Mutational analysis of a nanobody designed against a DUF721 protein

The target is a DUF721 domain-containing protein from Bacteroidota.

Target sequence: MAKRPNLRDMGDVMQQITGHLKDRPGFHLAACNQALHQLLGEGNHAGIRKVHLRDNTLVLYLKSDALRHELSMQKTHLLVAINESLDGVMTLEGVELK

Starting nanobody (numbered sequentially): QVQLQESGGGLVQAGGSLRLSCAASEHISGIRIAGWFRQAPGKEREFVAAILVSSGRTYYADSVKGRFTISRDNAKRTQYLQMSSLKPEDTAVYYCAAAKGSSGIFLLSDADYWGQGTQVTVSS

Predicted starting complex, target first:
């Protein structure tokens, strides 16, 4: 009879790889950007120059003073709404607007 | 062409209350978010309050939270802003607005429909 791969070993490897990817800043940043896109829609998302994740603080670099001002007036709701859209992937502690 | 029409503005003493109304002239299919913005003299128009049409969830600018309440009667296509504990800094032209596109946060650029505005003046 031919030897078969140990399915437990393969499962452990896949779980380790998946766990490592979820812990990387790039994975969390991609999730944040997707949440922003869903929350803001394509037009308003295009007003974000770039997004940076520093620890659990999401930093938005905005293309215009007008958009920055609008978001600043809703900063508490913006944080809550982003975290809801993240749906447990991670939880932000703050949002900075630059 | 669909128009939004505000009513209920006026002059009120600080600490007082006002209720603004906004009605659509015709049915607008696909409205996902409705809300209120305001513009004080020399300032940019700013967000006040919003309501998500499907869920009824509401949210507010930090400066008015706890003092203002937005509501909506979907059957009448009418939204309301109950303003309480009014301060002189609440003096502005108040605009109602509605949008079909975004459904999580209401930005000026999202608004597909605007009212003409109603003046609210809060005397000290």
């Amino acid at each position: 009879m031919a030897k078969r791969p140990n399915l437990r070993d393969m499962g452990d490897v896949m779980q380790q790889i998946t766990g490592h990817l979820k812990d990387r800043p790039g994975f969390h940043l991609a999730a944040c950007n997707q949440a922003l896109h869903q929350l803001l829609g394509e037009g308003n998302h295009a007003g974000i120059r770039k997004v940076h994740l520093r620890d659990n603080t999401l930093v938005l670099y905005l293309k215009s003073d007008a958009l920055r001002h609008e978001l600043s007036m809703q900063k508490t709701h913006l944080l809550v709404a982003i975290n809801e859209s993240l749906d447990g992937v991670m939880t932000l502690e703050g949002v900075e607007l630059k | 062409q669909v128009q939004l029409q505000e009513s209920g503005g006026g002059l009120v003493q600080a600490g007082g209350s006002l209720r603004l109304s906004c009605a659509a002239s015709e049915h607008i299919s696909g409205i996902r978010i409705a809300g209120w913005f305001r513009q004080a003299p020399g300032k940019e128009r700013e967000f006040v309050a919003a309501i998500l049409v499907s869920s009824g969830r509401t949210y507010y600018a930090d400066s008015v939270k706890g003092r203002f309440t937005i509501s909506r009667d979907n059957a009448k296509r009418t939204q309301y802003l109950q303003m309480s504990s009014l301060k002189p800094e609440d003096t502005a032209v108040y605009y109602c607005a509605a949008a079909k596109g975004s459904s999580g946060i209401f930005l000026l650029s999202d608004a597909d429909y605007w009212g003409q505005g109603t003046q609210v003046t809060v005397s000290s």

All structures and binding effects described here are computed and have yet to be confirmed by experiment.

The first candidate carries L108Y and S109L in CDR3 and is a far poorer predicted binder than the starting design. Originally, Leu108 packs against target Glu70 and hydrogen-bonds to it through the backbone, while Ser109 hydrogen-bonds to target Asn44. The candidate cannot be placed reliably on the target, and neither mutation can be blamed alone.

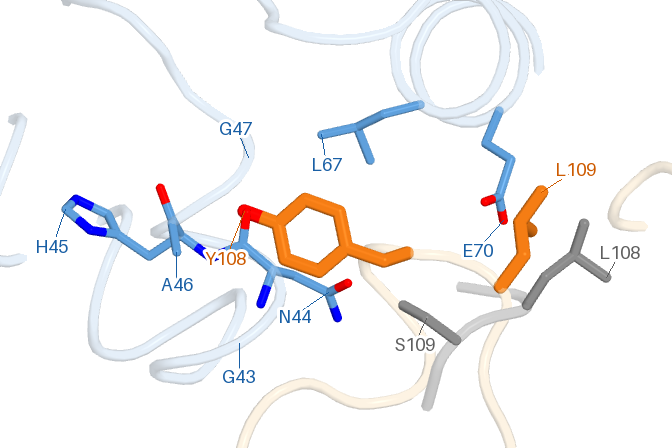
L108Y and S109L are overlaid on the parent pose near target Asn44 and Glu70, with old side chains gray, new ones orange and target residues blue. These views use one predicted model apiece and draw its polar contacts as dashes; the text goes by what most predictions agree on, which may be fewer bonds.

Combining I105F and L107I in CDR3 is predicted to weaken binding. Phe105 keeps the isoleucine's contacts with target Gln74 and Leu78 and adds Leu39, Leu40, His77 and Ala81. However, Ile107 trades target Leu71 for Leu67, and binder Ser109 loses its bond to target Asn44. Broader contact does not guarantee improvement.

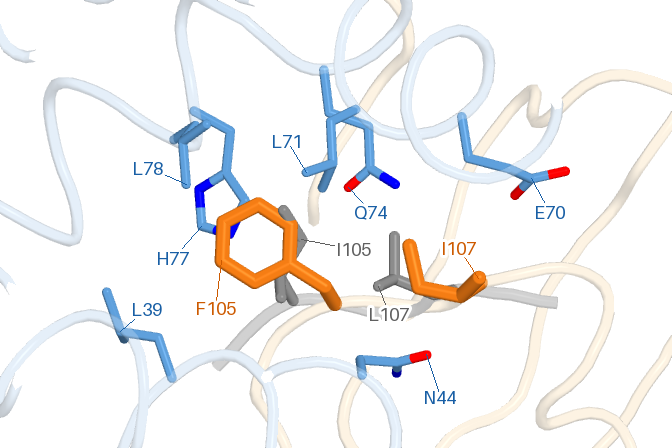
I105F and L107I are shown with target Asn44, Leu71, Gln74 and Leu78.

For R57H with Y59A in CDR2, the predicted effect is negative. The salt bridge from Arg57 to target Glu84 gives way to a histidine that only grazes Val80 and Glu84. Ala59 still meets target His77, but binder Leu108 stops packing against target Glu70. Losing either the charge or the tyrosine ring could contribute.

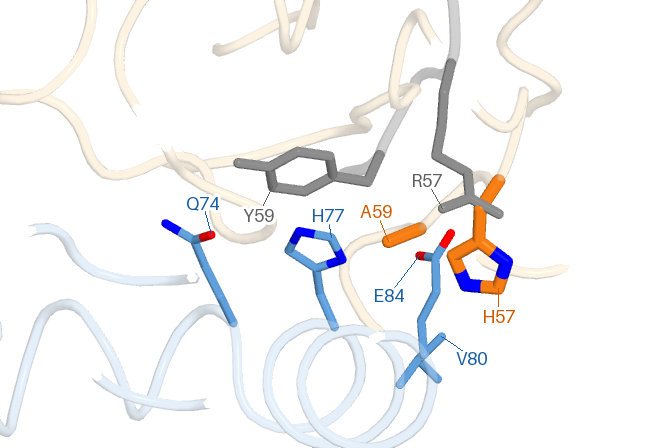
R57H and Y59A are shown with target His77, Val80 and Glu84.

I105V in CDR3 leaves predicted binding essentially unchanged. The smaller valine rests against target Leu40 instead of Gln74 and Leu78, apparently an even exchange. The starting design remains the parent sequence.

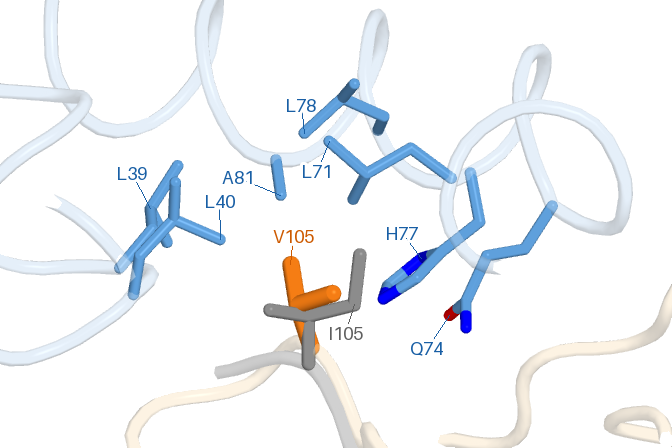
I105V is shown with target Leu40, Gln74 and Leu78.

Y59W in CDR2 with S103W in CDR3 gives a predicted gain, and both enter the parent sequence. Trp59 retains the tyrosine's packing against target His77 and adds packing and a hydrogen bond to Gln74, as suits a broad ring bearing an NH donor. Neither residue at binder position 103 makes persistent contact, so Trp59 is the likelier contributor, although the effects are not separated.

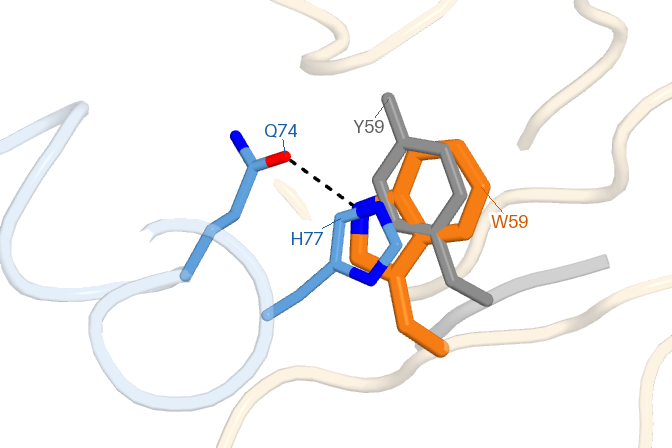
Y59W is shown with target Gln74 and His77.

W59K in CDR2 produces a large predicted loss. No reliable binding arrangement emerges, suggesting that a flexible, charged lysine cannot replace the flat ring lying against target Gln74 and His77.

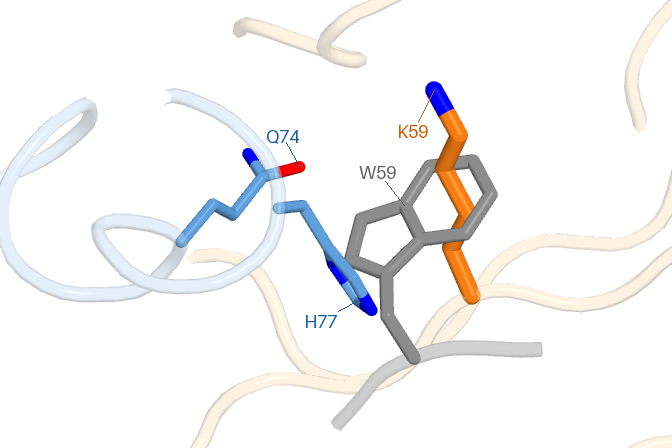
W59K is shown with target Gln74 and His77.

The candidate with L52R in CDR2 ranks higher and becomes the parent sequence. Neither leucine nor arginine steadily contacts the target, so the benefit may be indirect. Elsewhere, binder Asp62 gains hydrogen bonds to target Met73 and Thr76, and binder Trp103 settles against target Leu40, while binder Ser102 loses its bond to the backbone of target Leu39.

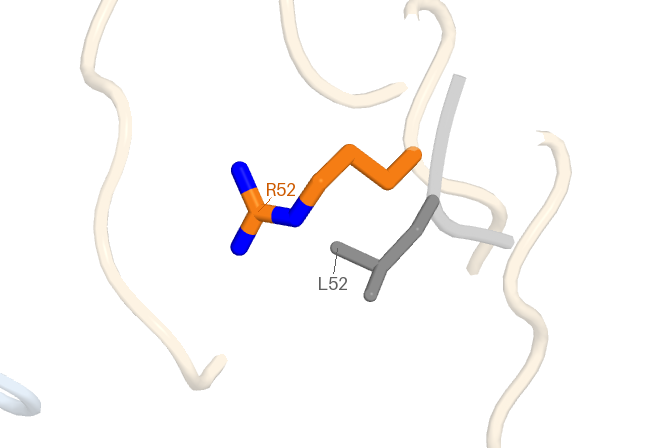
L52R is shown with no target residue near enough to draw.

Together, I105L and D110Y in CDR3 are predicted to weaken binding greatly. In the parent sequence, Ile105 lies against target Gln74 and Leu78, and Asp110 hydrogen-bonds to target Asn44. The candidate has no dependable pose. Altered branching at 105 or a bulky ring replacing the small acid at 110 could be responsible.

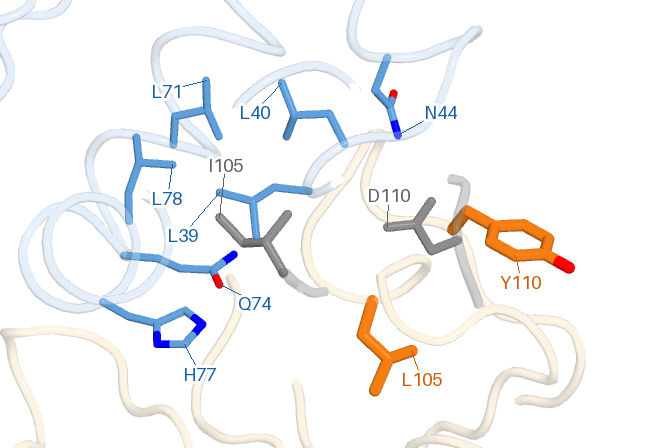
I105L and D110Y are overlaid on the parent pose near target Asn44, Gln74 and Leu78.

F106I in CDR3 has a strongly negative predicted effect. Phe106 hydrogen-bonds to target Gln74 through its backbone, which isoleucine could also do in principle, yet the candidate's placement is uncertain. That contact does not explain the loss, though the ring may help shape the loop.

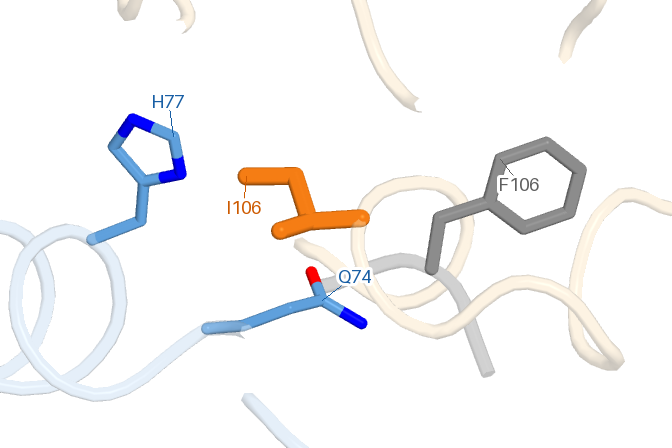
F106I is shown with target Gln74 and His77.

With R57N in CDR2 and L107I in CDR3, the nanobody is a poorer predicted binder. The short, neutral Asn57 loses the salt bridge to target Glu84, whereas Ile107 preserves the leucine's contacts with target Asn44 and Glu70. This points toward position 57 without excluding a cost at 107.

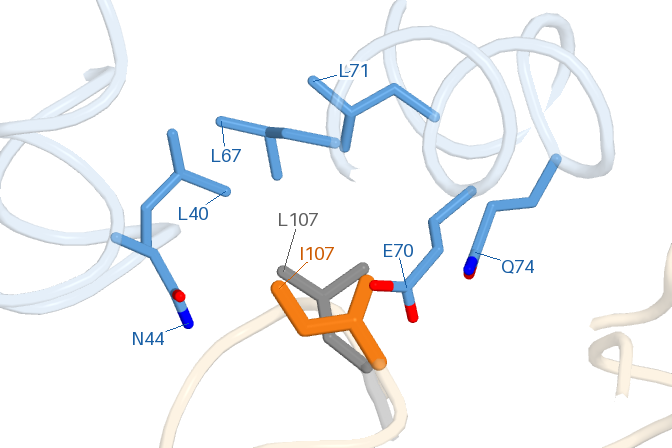
L107I is shown with target Asn44, Glu70 and Leu71.

The CDR3 pair I105Y and D110E ranks far lower than the parent sequence. Both enlarge interface residues, one facing target Gln74 and Leu78 and the other bonded to target Asn44. Crowding is plausible, but the modelled complex is too uncertain to confirm it or single out either mutation.

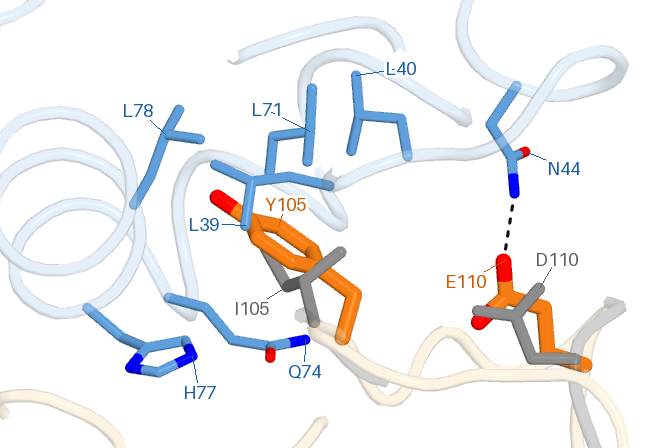
I105Y and D110E are shown with target Asn44, Gln74 and Leu78.

I105V, now tested in the current parent sequence, is predicted to strengthen binding and is carried forward. This time valine keeps the isoleucine's contacts with target Gln74 and Leu78. Binder Phe47, Trp59 and Leu107 gain packing against target Met73, Gln74 and Leu71, respectively, while binder Asp62 loses its bonds to target Met73 and Thr76. The smaller side chain may let its neighbours sit closer, and its earlier neutral result suggests that this depends on the intervening mutations.

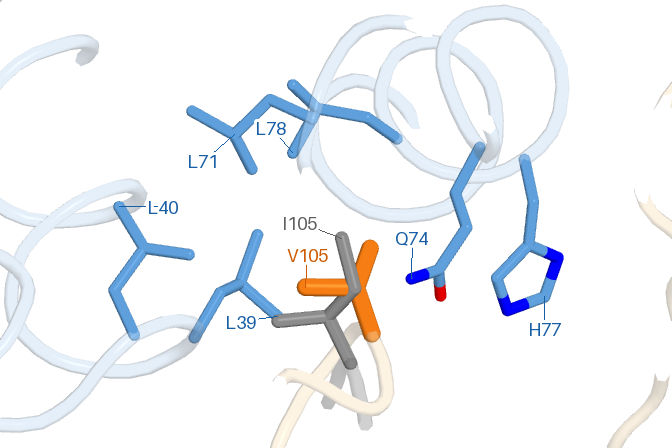
I105V is shown with target Leu71, Gln74 and Leu78.

R52G in CDR2 brings a large predicted loss. Arg52 only brushes target His77, and glycine makes no lasting contact. So small a contact change hardly accounts for the result, and arginine may instead support the loop's conformation.

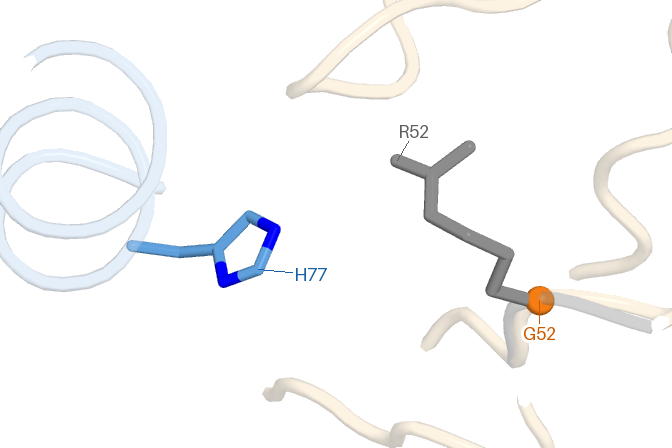
R52G is shown with target His77.

The candidate carrying F106Q in CDR3 is a much poorer predicted binder. Where Phe106 provides a backbone bond to target Gln74, glutamine yields no trustworthy pose. With both an aliphatic and a polar replacement disfavoured, the aromatic ring itself appears to matter.

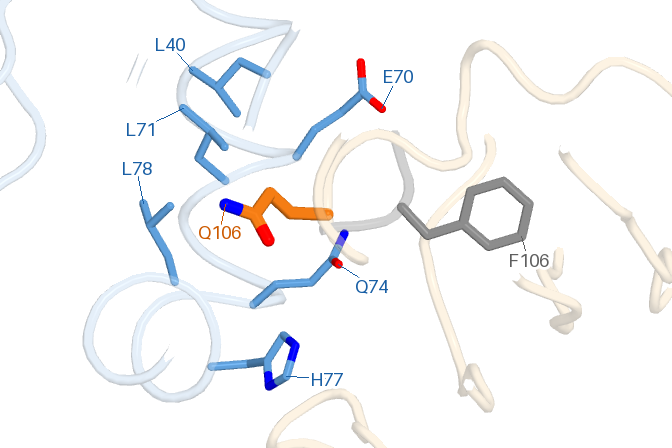
F106Q is overlaid on the parent pose near target Glu70, Gln74 and His77.

For W59N in CDR2, the predicted effect is strongly negative. Asparagine keeps the hydrogen bond to target Gln74 and the contact with His77, but no longer packs against Gln74. Binder Phe47 loses target Met73, and binder Val105 loses target Gln74 and Leu78. New hydrogen bonds from binder Asp62 to target Thr76 and from Val105 to target Leu39 apparently cannot compensate.

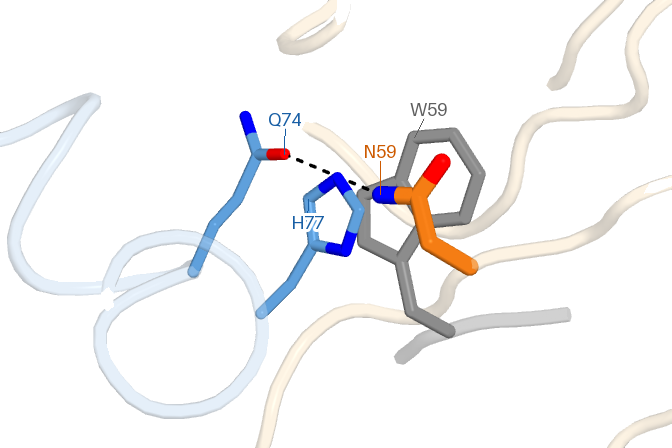
W59N is shown with target Gln74 and His77.

W59F is predicted to weaken binding substantially. Phenylalanine still meets target His77, but its smaller ring lacks a donor and neither bonds to nor packs against Gln74. Binder Phe47 also loses target Met73, and binder Trp103 loses target Leu40 and Gly41. Aromatic character alone seems insufficient.

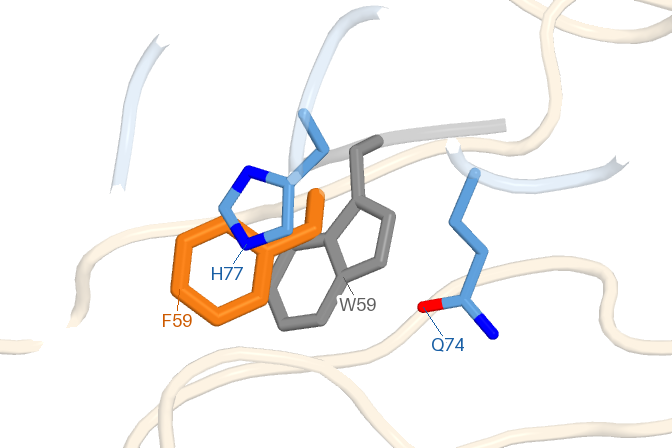
W59F is shown with target Gln74 and His77.

With R52N in CDR2, the candidate ranks far lower. The faint contact with target His77 disappears, as does the packing of binder Phe47 against target Met73 and of binder Trp59 and Val105 against target Gln74. Binder Asp62 regains its bonds to target Met73 and Thr76. These scattered changes again suggest an indirect role for arginine.

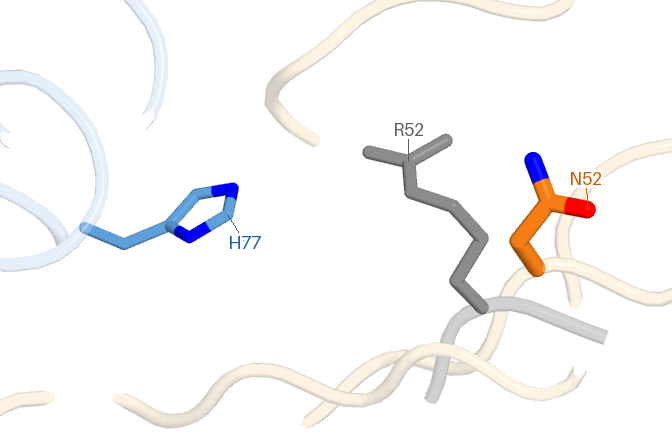
R52N is shown with target His77.

W59L in CDR2 gives a large predicted loss. Leucine retains contact with target His77 but gives up both interactions with Gln74, and binder Phe47 again loses target Met73. Hydrophobicity apparently cannot stand in for tryptophan's combination of breadth and hydrogen bonding.

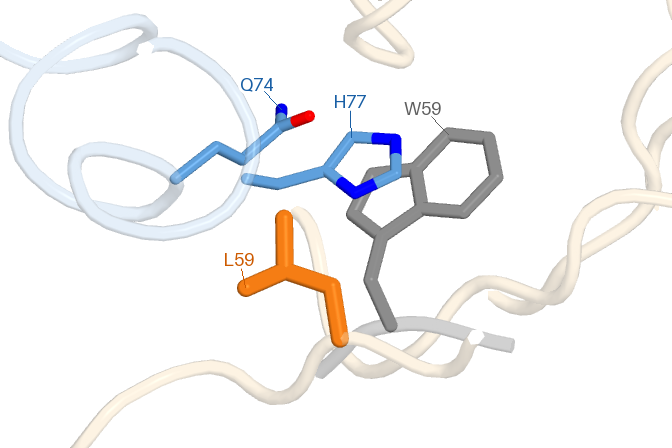
W59L is shown with target Gln74 and His77.

The best design carries L52R, Y59W, S103W and I105V. It is a far better predicted binder than the starting nanobody, and its interface is modelled with confidence.

Final sequence: QVQLQESGGGLVQAGGSLRLSCAASEHISGIRIAGWFRQAPGKEREFVAAIRVSSGRTWYADSVKGRFTISRDNAKRTQYLQMSSLKPEDTAVYYCAAAKGSWGVFLLSDADYWGQGTQVTVSS

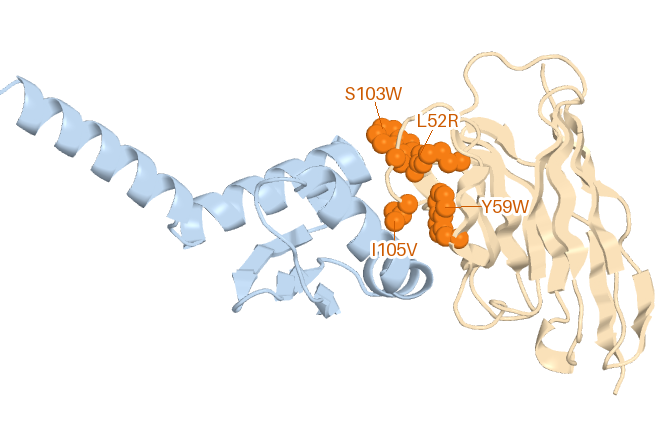
The final complex is shown with the target pale blue, the binder pale orange and the mutated side chains as orange spheres.

The predictions favor a binder that covers the helical surface around target Gln74 and His77 with both CDR2 and CDR3, supported by framework Phe47 against target Met73 and Gln74. In CDR2, they favor tryptophan at 59 for its broad ring and hydrogen bond, and arginine at 52 despite little direct contact. Arginine also appears preferable at 57, opposite target Glu84, although it is changed only alongside other mutations.

In CDR3, the predictions favor a compact hydrophobic valine at 105 and phenylalanine at 106, with the backbone of Gly104, Phe106 and Leu108 hydrogen-bonding to the target. Binder Trp103 covers target Leu40 and Gly41, though its own contribution is untested. Paired mutations suggest keeping leucines at 107 and 108 against target Glu70, and the small polar Ser109 and Asp110 beside target Asn44. The changes to avoid are replacing Trp59, Arg52 or Phe106 and, less certainly, removing the charge at 57 or adding bulk at binder positions 105 and 108 to 110.